# Reading a minibinder's interface with an octanoyltransferase

The target is an octanoyltransferase from Lentisphaerota, possibly a single domain of the full protein. Its binding site combines a helix, a strand and nearby loops, with hydrophobic side chains lying among lysines and arginines. The binder is an 83-residue minibinder.

Target sequence: MKNNHLFNIIFIDEPVPYKESLLEQEKLAIARLENRISDTILFLEHHAVITRGVRAKDENLLCSKEVLATKGIMLEDTPRGGDVTYHGPGQLVVYPIIKLSKPKADIRGYINKLEEVAIKTVGKYNIDAFRRTGMTGVWTESGKIAAIGVRVKRWVVFHGMSLNVAPDLSHYDNIVPCGLNGEKVTSLSKLLNTSIEVKQVRSTMADCFAEVFDRKTAIQIK

Starting binder: SEDEKIEKLAREFFSQFLNLDNEKDKKIFESILEILIKDKKKNGTVSFDDMEFDEEDEDVVEILVDALQSGGKFEKFLDKINN

A model of the two together, with the target as the first chain:
């Protein structure tokens, strides 16, 4: 089967309920597995939600579902790897749906490329970011700015990463993010001390995806 | 023996991802164990980067991807195996 060199990038302008994105990712992953579509990357925001991944520990959720509801935050279980995390308006969420080559699938290389995309993206705003050995994600001196949680099924990757552009960081007070004690979080807005829009940053990140993966892109807005 | 050490440590670590009383999960574990032992014998160390996967290994790869995202626990496990 001929693999297209092209990334189909879909910018979704309206916040998406988390459960709807799970269904869409599963649909796209099957279509990609069956070669009905090329590699596809979703860029979106979610309505405020705390998600519990497959290794979520109850101790890492610091509020009841009822208290979260008073703050407008949904609580969802999810099949992605990892522990608890937060999504909400102002956070750029990116879901690559990519079929990895066999037998040369390079899962660590894929995760490293996602980290590199995030590092290069914030670098366009003169923010120094880095990896931490043995962990997934991207940090600055002021805290974690991008989280990565992926899943692979039948050599198709899905889920992906989030980048804190300008979210309400106080929502992180409800969790121990990704189960990491003492983890501080930050955002581009906080680091730059200015307002910055997800729609501006997603375009920068789309260019970084093209560069890091050495792929051309086709962008559509929904 | 080296193989017995690897098996003991692997059972301890991978039981958080697999139910070893379940036949499917037991087969996945046995495949992971075989890869770890083979990698150690071939290279003197176990490294995720040196592992090779066949088409039949998709369930193994799913578990290893989860392990890579364990907040450093996988790397600690590998350190124990390699020391």

No one has measured binding here: every structure and outcome is a computational prediction.

At the start, the binder's third helix lies against target Ile107, Val152 and Trp155, while its loops and fourth helix reach toward target Arg108 and Gly134. Every mutation is in the binder. Each mutant is built from and compared with the baseline, the best design so far, and its mutations carry forward only if it becomes the new baseline.

## The loops flanking helix 3

Would Glu55Asp with Gln69Asn strengthen the binder's grip?

Result: No, the predicted grip is far weaker. In the baseline, Glu55 grazes target Lys102 and Trp155, while Gln69 lies against target Gly149 and Val150 and hydrogen-bonds to the latter's backbone. Both mutations keep the chemistry but shorten the side chain, so lost reach is a plausible cause. The mutant cannot be placed reliably, and neither change can be singled out.

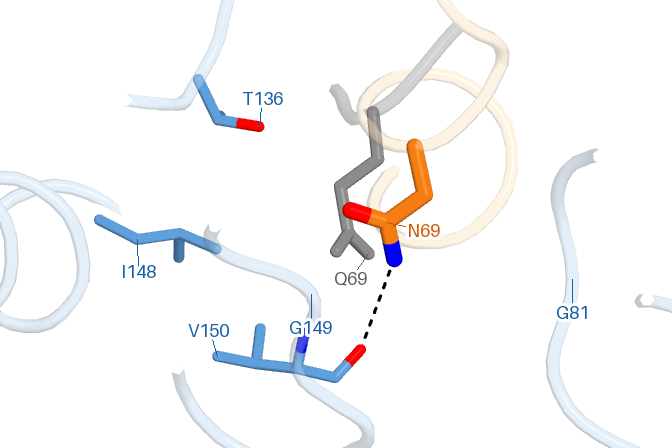
Gln69Asn near target Ile148, Gly149 and Val150, with the old side chain in gray, the new one in orange and target residues in blue. These views use one predicted model apiece and draw its polar contacts as dashes; the text follows the consensus of the predictions, so the two can differ.

Is Asp54Lys expected to keep, gain or lose binding?

Result: It is likely to gain, and becomes the baseline. Either side chain only brushes target Trp155 from this loop, though binder Glu58 now rests against that tryptophan too. The direct contacts do not explain the gain; reversing a charge in such an acidic loop may help it settle.

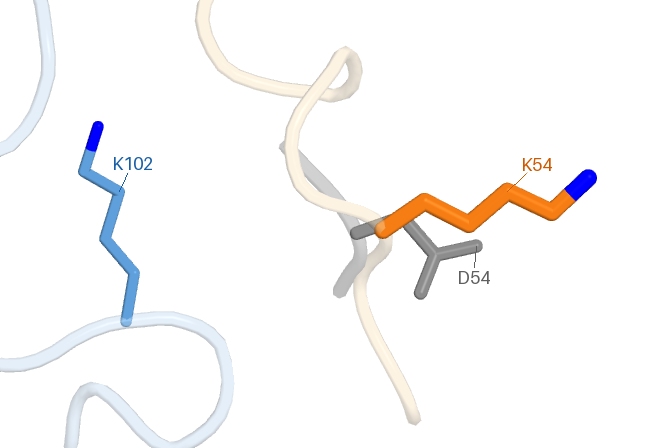
Asp54Lys with target Lys102.

## Helices 3 and 4 and the neighboring loops

Which way does affinity move with Glu58Gln, Val61Leu and Val65Ile?

Result: Downward, in the prediction. Gln58 keeps target Arg154 but loses Trp155. Leu61 trades target Ile107 for Val152, and Ile65 adds target Val150. Meanwhile, binder Glu62 comes off target Val152, and binder Gln69 no longer nestles against target Val150. The larger side chains may crowd the helix, although the lost charge could also matter.

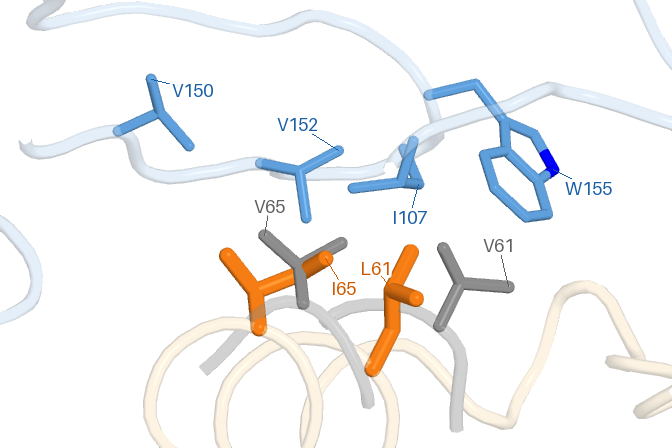
Val65Ile and Val61Leu among target Ile107, Val150, Val152 and Trp155.

Does Glu58Leu alone help or hurt?

Result: It hurts predicted binding. Leucine touches target Arg154 and Trp155 just as glutamate does, but binder Val61 loses target Ile107. An acid probably suits this positively charged edge better than a hydrocarbon.

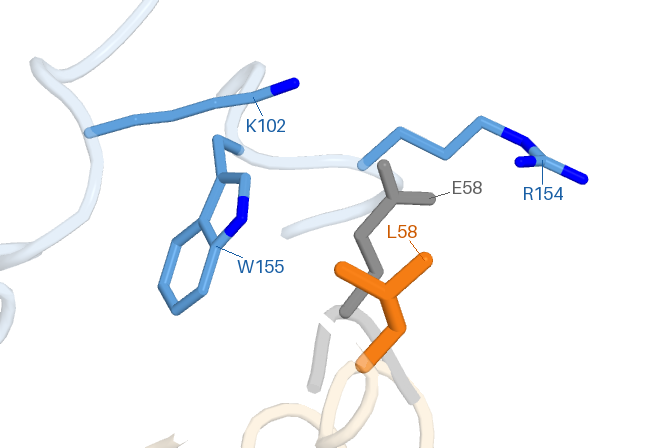
Glu58Leu beside target Lys102, Arg154 and Trp155.

Does Glu75Tyr make the binder less effective?

Result: No, it is predicted to be about equally effective, so the baseline stays. Tyrosine keeps this helix 4 position against target Gly134 but gives up the salt bridge to target Arg108. That bridge appears dispensable, at least with a large side chain in its place.

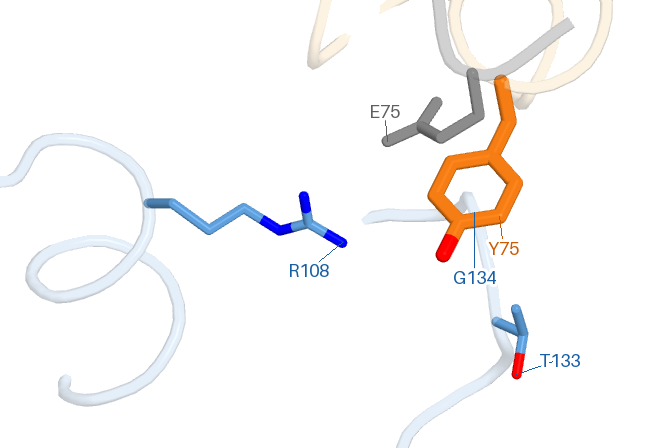
Glu75Tyr near target Arg108, Thr133 and Gly134.

Would Val61Thr with Gln69Ser tighten the grip?

Result: No, predicted binding is far weaker, and no dependable arrangement of the complex emerges. Threonine puts a hydroxyl where valine meets hydrophobic target Ile107 and Trp155. Serine is probably too short for glutamine's hydrogen bond to the backbone of target Val150. Either could be responsible, though shortening Gln69 has now accompanied a large loss twice.

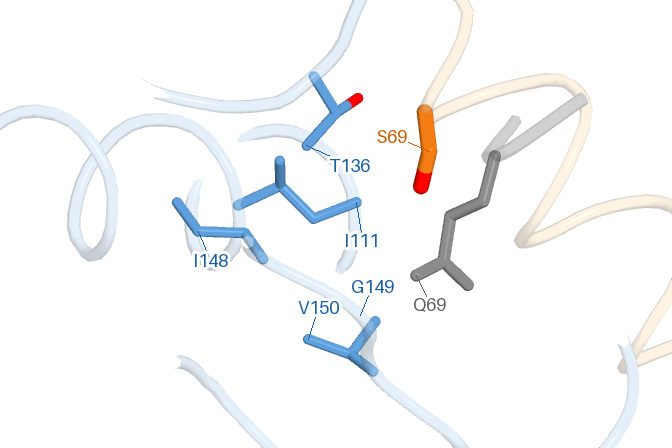
Gln69Ser near target Ile111, Gly149 and Val150.

Should we expect Val61Gly to keep, gain or lose binding?

Result: It is likely to keep it, and the baseline is unchanged. Glycine only skims target Ile107, Val152 and Trp155, but binder Leu68 picks up target Ile111, perhaps in compensation. Valine's bulk seems optional, which casts more suspicion on Gln69Ser in the previous mutant without clearing the polar threonine.

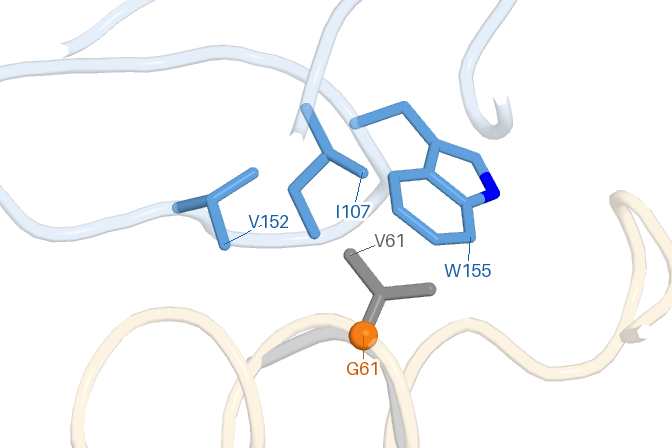
Val61Gly facing target Ile107, Val152 and Trp155.

In which direction do Glu55Asn, Glu58Lys and Glu75Asp move affinity?

Result: Sharply downward, as modelled. Baseline Glu55 forms a salt bridge with target Lys102, whereas Asn55 merely grazes target Trp155. Lys58 lets go of target Arg154 and Trp155, and Asp75 keeps the bridge to target Arg108 but leaves Gly134. Removing one acid and reversing another beside basic target residues is a plausible cause, though the effects cannot be separated.

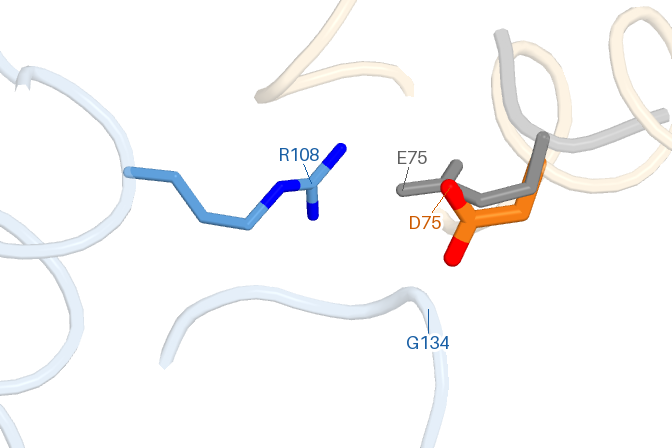
Glu75Asp near target Arg108 and Gly134.

## The face along target Arg151 to Trp155

Does Glu62Trp help or hurt?

Result: The prediction is that it hurts. Glutamate lies against target Val152 and Lys153. Tryptophan instead reaches target Pro79, Arg151 and Phe158, with a backbone hydrogen bond to Arg151. Elsewhere, binder Phe48, Glu58 and Val61 lose target Arg108, Trp155 and Ile107, respectively. The big ring seems to win its contacts by shifting the rest of the binder.

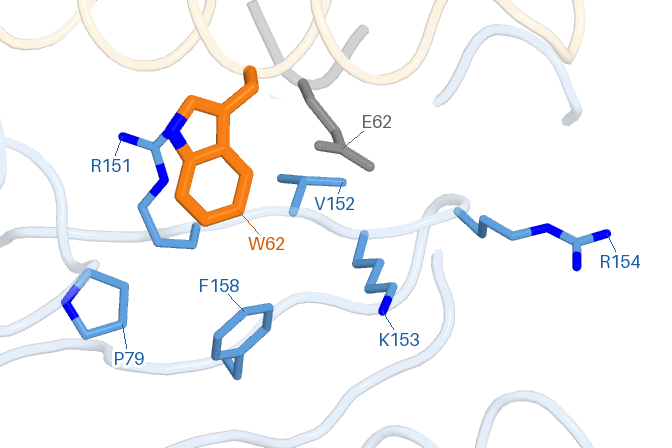
Glu62Trp among target Pro79, Arg151, Val152 and Phe158.

Do Asp49Thr, Glu55Leu and Glu58Gln make the binder less effective?

Result: Yes, it is predicted to be less effective. Thr49 loses the salt bridge to target Arg108 and just brushes Ala105. Leu55 exchanges the bridge to target Lys102 for contact with Trp155. Gln58 hydrogen-bonds to the backbone of target Arg154 instead of resting against Arg154 and Trp155. Together, the new contacts apparently cannot repay the loss of three acids.

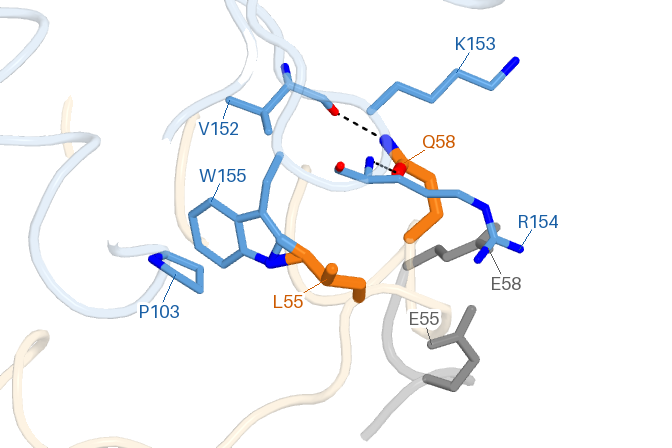
Glu58Gln and Glu55Leu near target Pro103, Arg154 and Trp155, with the old binder laid onto the new pose.

Would Glu62Asp strengthen the grip?

Result: No, it weakens the predicted grip. Aspartate leaves target Val152 and Lys153 for a salt bridge with Arg151. Binder Glu58 gains a bridge to target Arg154 but loses Trp155, and binder Asp66 and Gln69 gain backbone hydrogen bonds with target Arg55. These polar gains are not enough, suggesting that glutamate's length and fit matter beyond its charge.

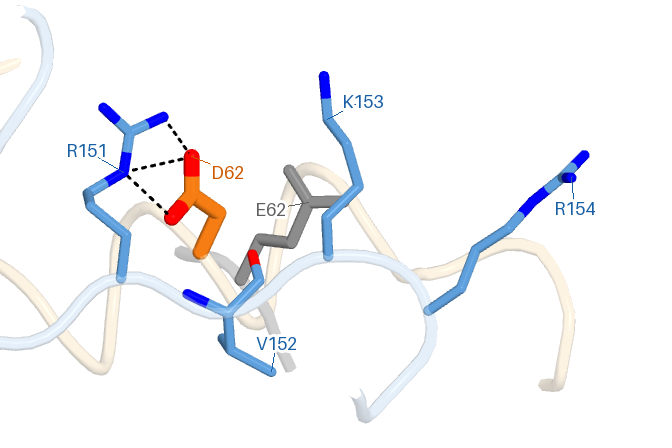
Glu62Asp beside target Arg151, Val152, Lys153 and Arg154.

## The charged rim and the hydrophobic center

Is Ser47Lys with Asp66Glu and Leu78Glu expected to keep, gain or lose binding?

Result: It is likely to gain, and all three mutations enter the baseline. None of the replaced residues has a lasting target contact in the previous baseline, and neither does Lys47. Glu66, however, reaches target Val54 and forms a salt bridge with target Arg55, while Glu78 on helix 4 pairs with target Arg108. Binder Phe53 also gains a backbone hydrogen bond with target Pro103. The new charge pairs are an appealing explanation, but no mutation is tested alone.

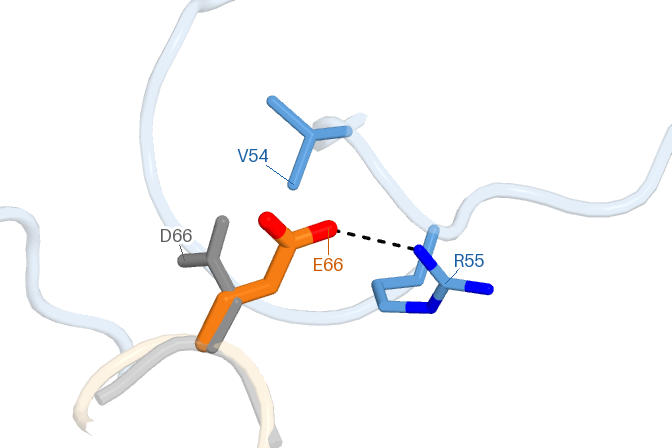
Asp66Glu beside target Val54 and Arg55.

Where does affinity go with Glu55Val, Val61Met and Val65Leu?

Result: Steeply downward in the prediction, with no trustworthy binding pose. Valine cannot reproduce Glu55's salt bridge to target Lys102, and that position's backbone hydrogen bond with target Trp155 may be at risk too. Met61 and Leu65 add bulk where the valines already meet target Ile107, Val152 and Trp155. Lost charge, crowding or both could be at work.

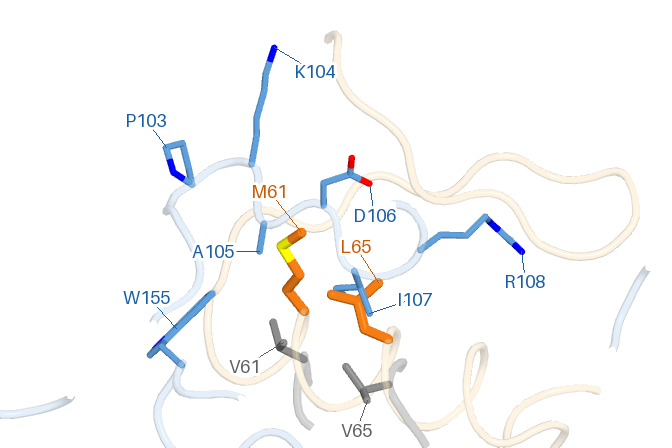
Val65Leu and Val61Met near target Ala105, Ile107 and Trp155, with the mutant laid onto the earlier design's pose.

Does Leu36Met with Val65Ala help or hurt?

Result: It helps predicted binding, and the pair joins the baseline. Position 36, in helix 2, has no persistent target contact before or after. Ala65 keeps valine's contacts with target Ile107 and Val152, and binder Gln69 takes over target Ile111 from binder Leu68. A smaller side chain may let helix 3 sit more comfortably, though Met36 could contribute through the binder's fold.

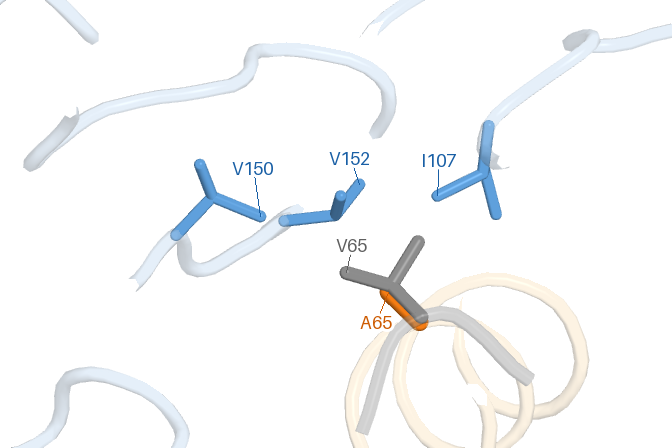
Val65Ala facing target Ile107, Val150 and Val152.

## The acidic loop and helix 3

Do Asp50Trp and Glu55His make the binder less effective?

Result: Yes, far less effective in the prediction. Asp50 only grazes target Lys104, and tryptophan finds no steady partner. His55 loses both the salt bridge to target Lys102 and the backbone hydrogen bond with Trp155, which it now just brushes. Binder Glu52 comes off target Pro103 and Lys104, and binder Phe53 loses its hydrogen bond to target Pro103. Helix 3 gains contacts, but the loop seems to peel away.

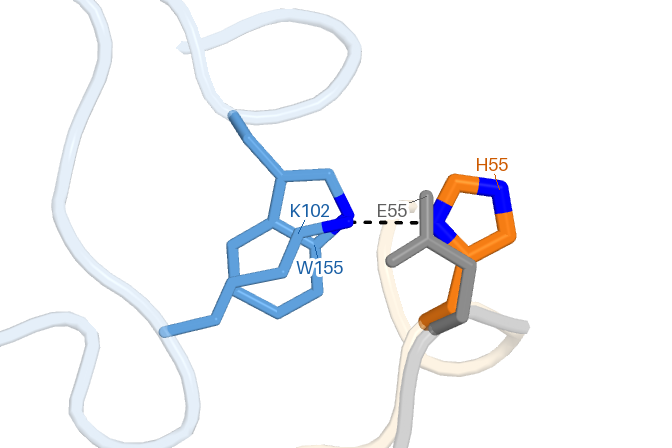
Glu55His near target Lys102 and Trp155.

Would Asp49Asn with Glu58Ile strengthen the grip?

Result: No, the predicted grip weakens. Asn49 stays against target Arg108, with a hydrogen bond replacing the salt bridge, and Ile58 keeps target Arg154 and Trp155. Binder Glu62 gains contacts, but binder Phe53 loses target Ala105 and Trp155, and binder Glu55 loosens against target Lys102. As with Glu58Leu, keeping the neighbors without the charge seems insufficient, though Asn49 may share the blame.

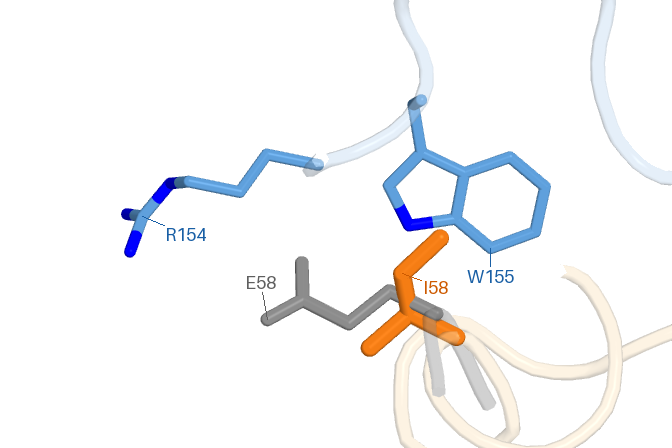
Glu58Ile beside target Arg154 and Trp155.

Is Lys54Arg with Ala65Ile expected to keep, gain or lose binding?

Result: It is likely to lose. Arg54, like lysine, hardly meets target Trp155. Ile65 adds target Val150 to Ile107 and Val152, and binder Leu68 regains target Ile111. However, binder Asp49 loses its bridge to target Arg108, while binder Glu52 and Phe53 leave target Pro103 and Ala105. Extra bulk at 65 may lever the loop away, although Arg54 sits in that loop and could disturb it directly.

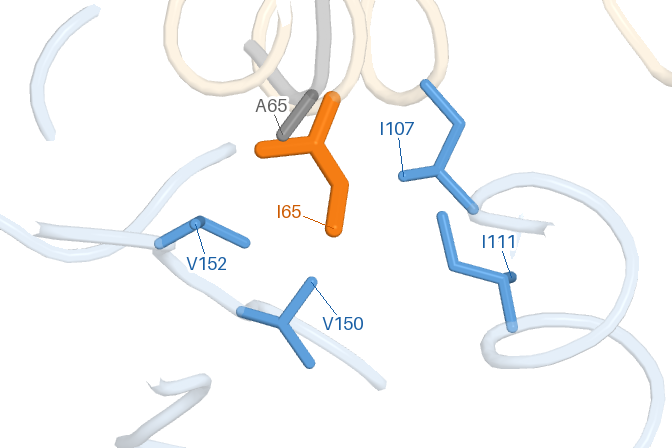
Ala65Ile among target Ile107, Ile111, Val150 and Val152.

Which way does affinity move with Glu62Thr?

Result: Far downward, as computed. In this baseline, Glu62 forms a salt bridge with target Arg151 and lies against Val152. Threonine offers only a hydrogen bond to the backbone of target Val152. Taken with the aspartate and tryptophan mutants, this suggests a need for both negative charge and a long, slender side chain.

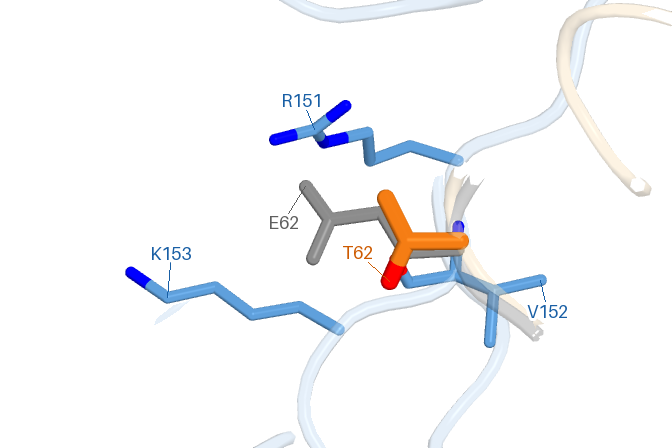
Glu62Thr beside target Arg151, Val152 and Lys153.

## The whole interface

The best design carries Leu36Met, Ser47Lys, Asp54Lys, Val65Ala, Asp66Glu and Leu78Glu. It is predicted to bind far better than the starting binder, with a confidently modelled interface.

Final binder: SEDEKIEKLAREFFSQFLNLDNEKDKKIFESILEIMIKDKKKNGTVKFDDMEFKEEDEDVVEILAEALQSGGKFEKFEDKINN

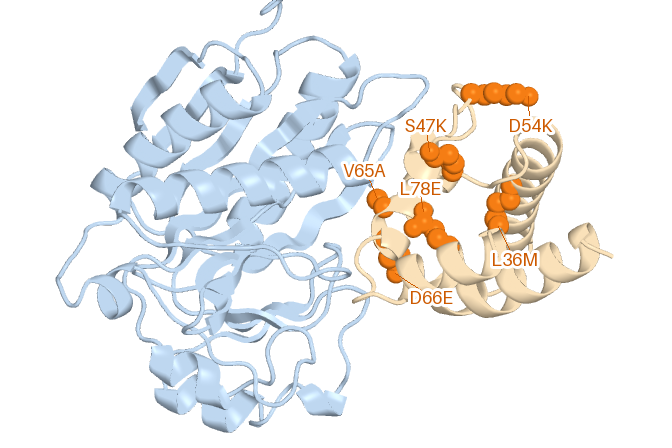
The final complex, with the target in pale blue, the binder in pale orange and side chains that differ from the start as orange spheres.

The predictions favor a binder that lays small side chains on the target's hydrophobic center and surrounds them with well-placed acids. Over target Ile107, Val152 and Trp155, that means alanine at binder position 65 and valine at 61, where glycine is also tolerated. Every mutant that enlarges either position fares worse, though always with other mutations present.

On the rim, the clearest predicted preferences are for binder Glu62, facing target Arg151 and Val152, and binder Glu58, facing target Arg154 and Trp155. Evidence from combined mutations also favors binder Glu55 at target Lys102, Glu66 at target Arg55, and Asp49 and Glu78 at target Arg108, along with a full-length Gln69 reaching the backbone of target Val150. Binder Glu75 is more negotiable, and position 54 does better with lysine than aspartate despite little direct contact.

The predictions argue against crowding helix 3, shortening Glu62 or Gln69, and stripping acids from positions 55, 58 and 62. They also discourage gaining a local contact at the cost of the binder loop's hold on target Lys102 through Ala105.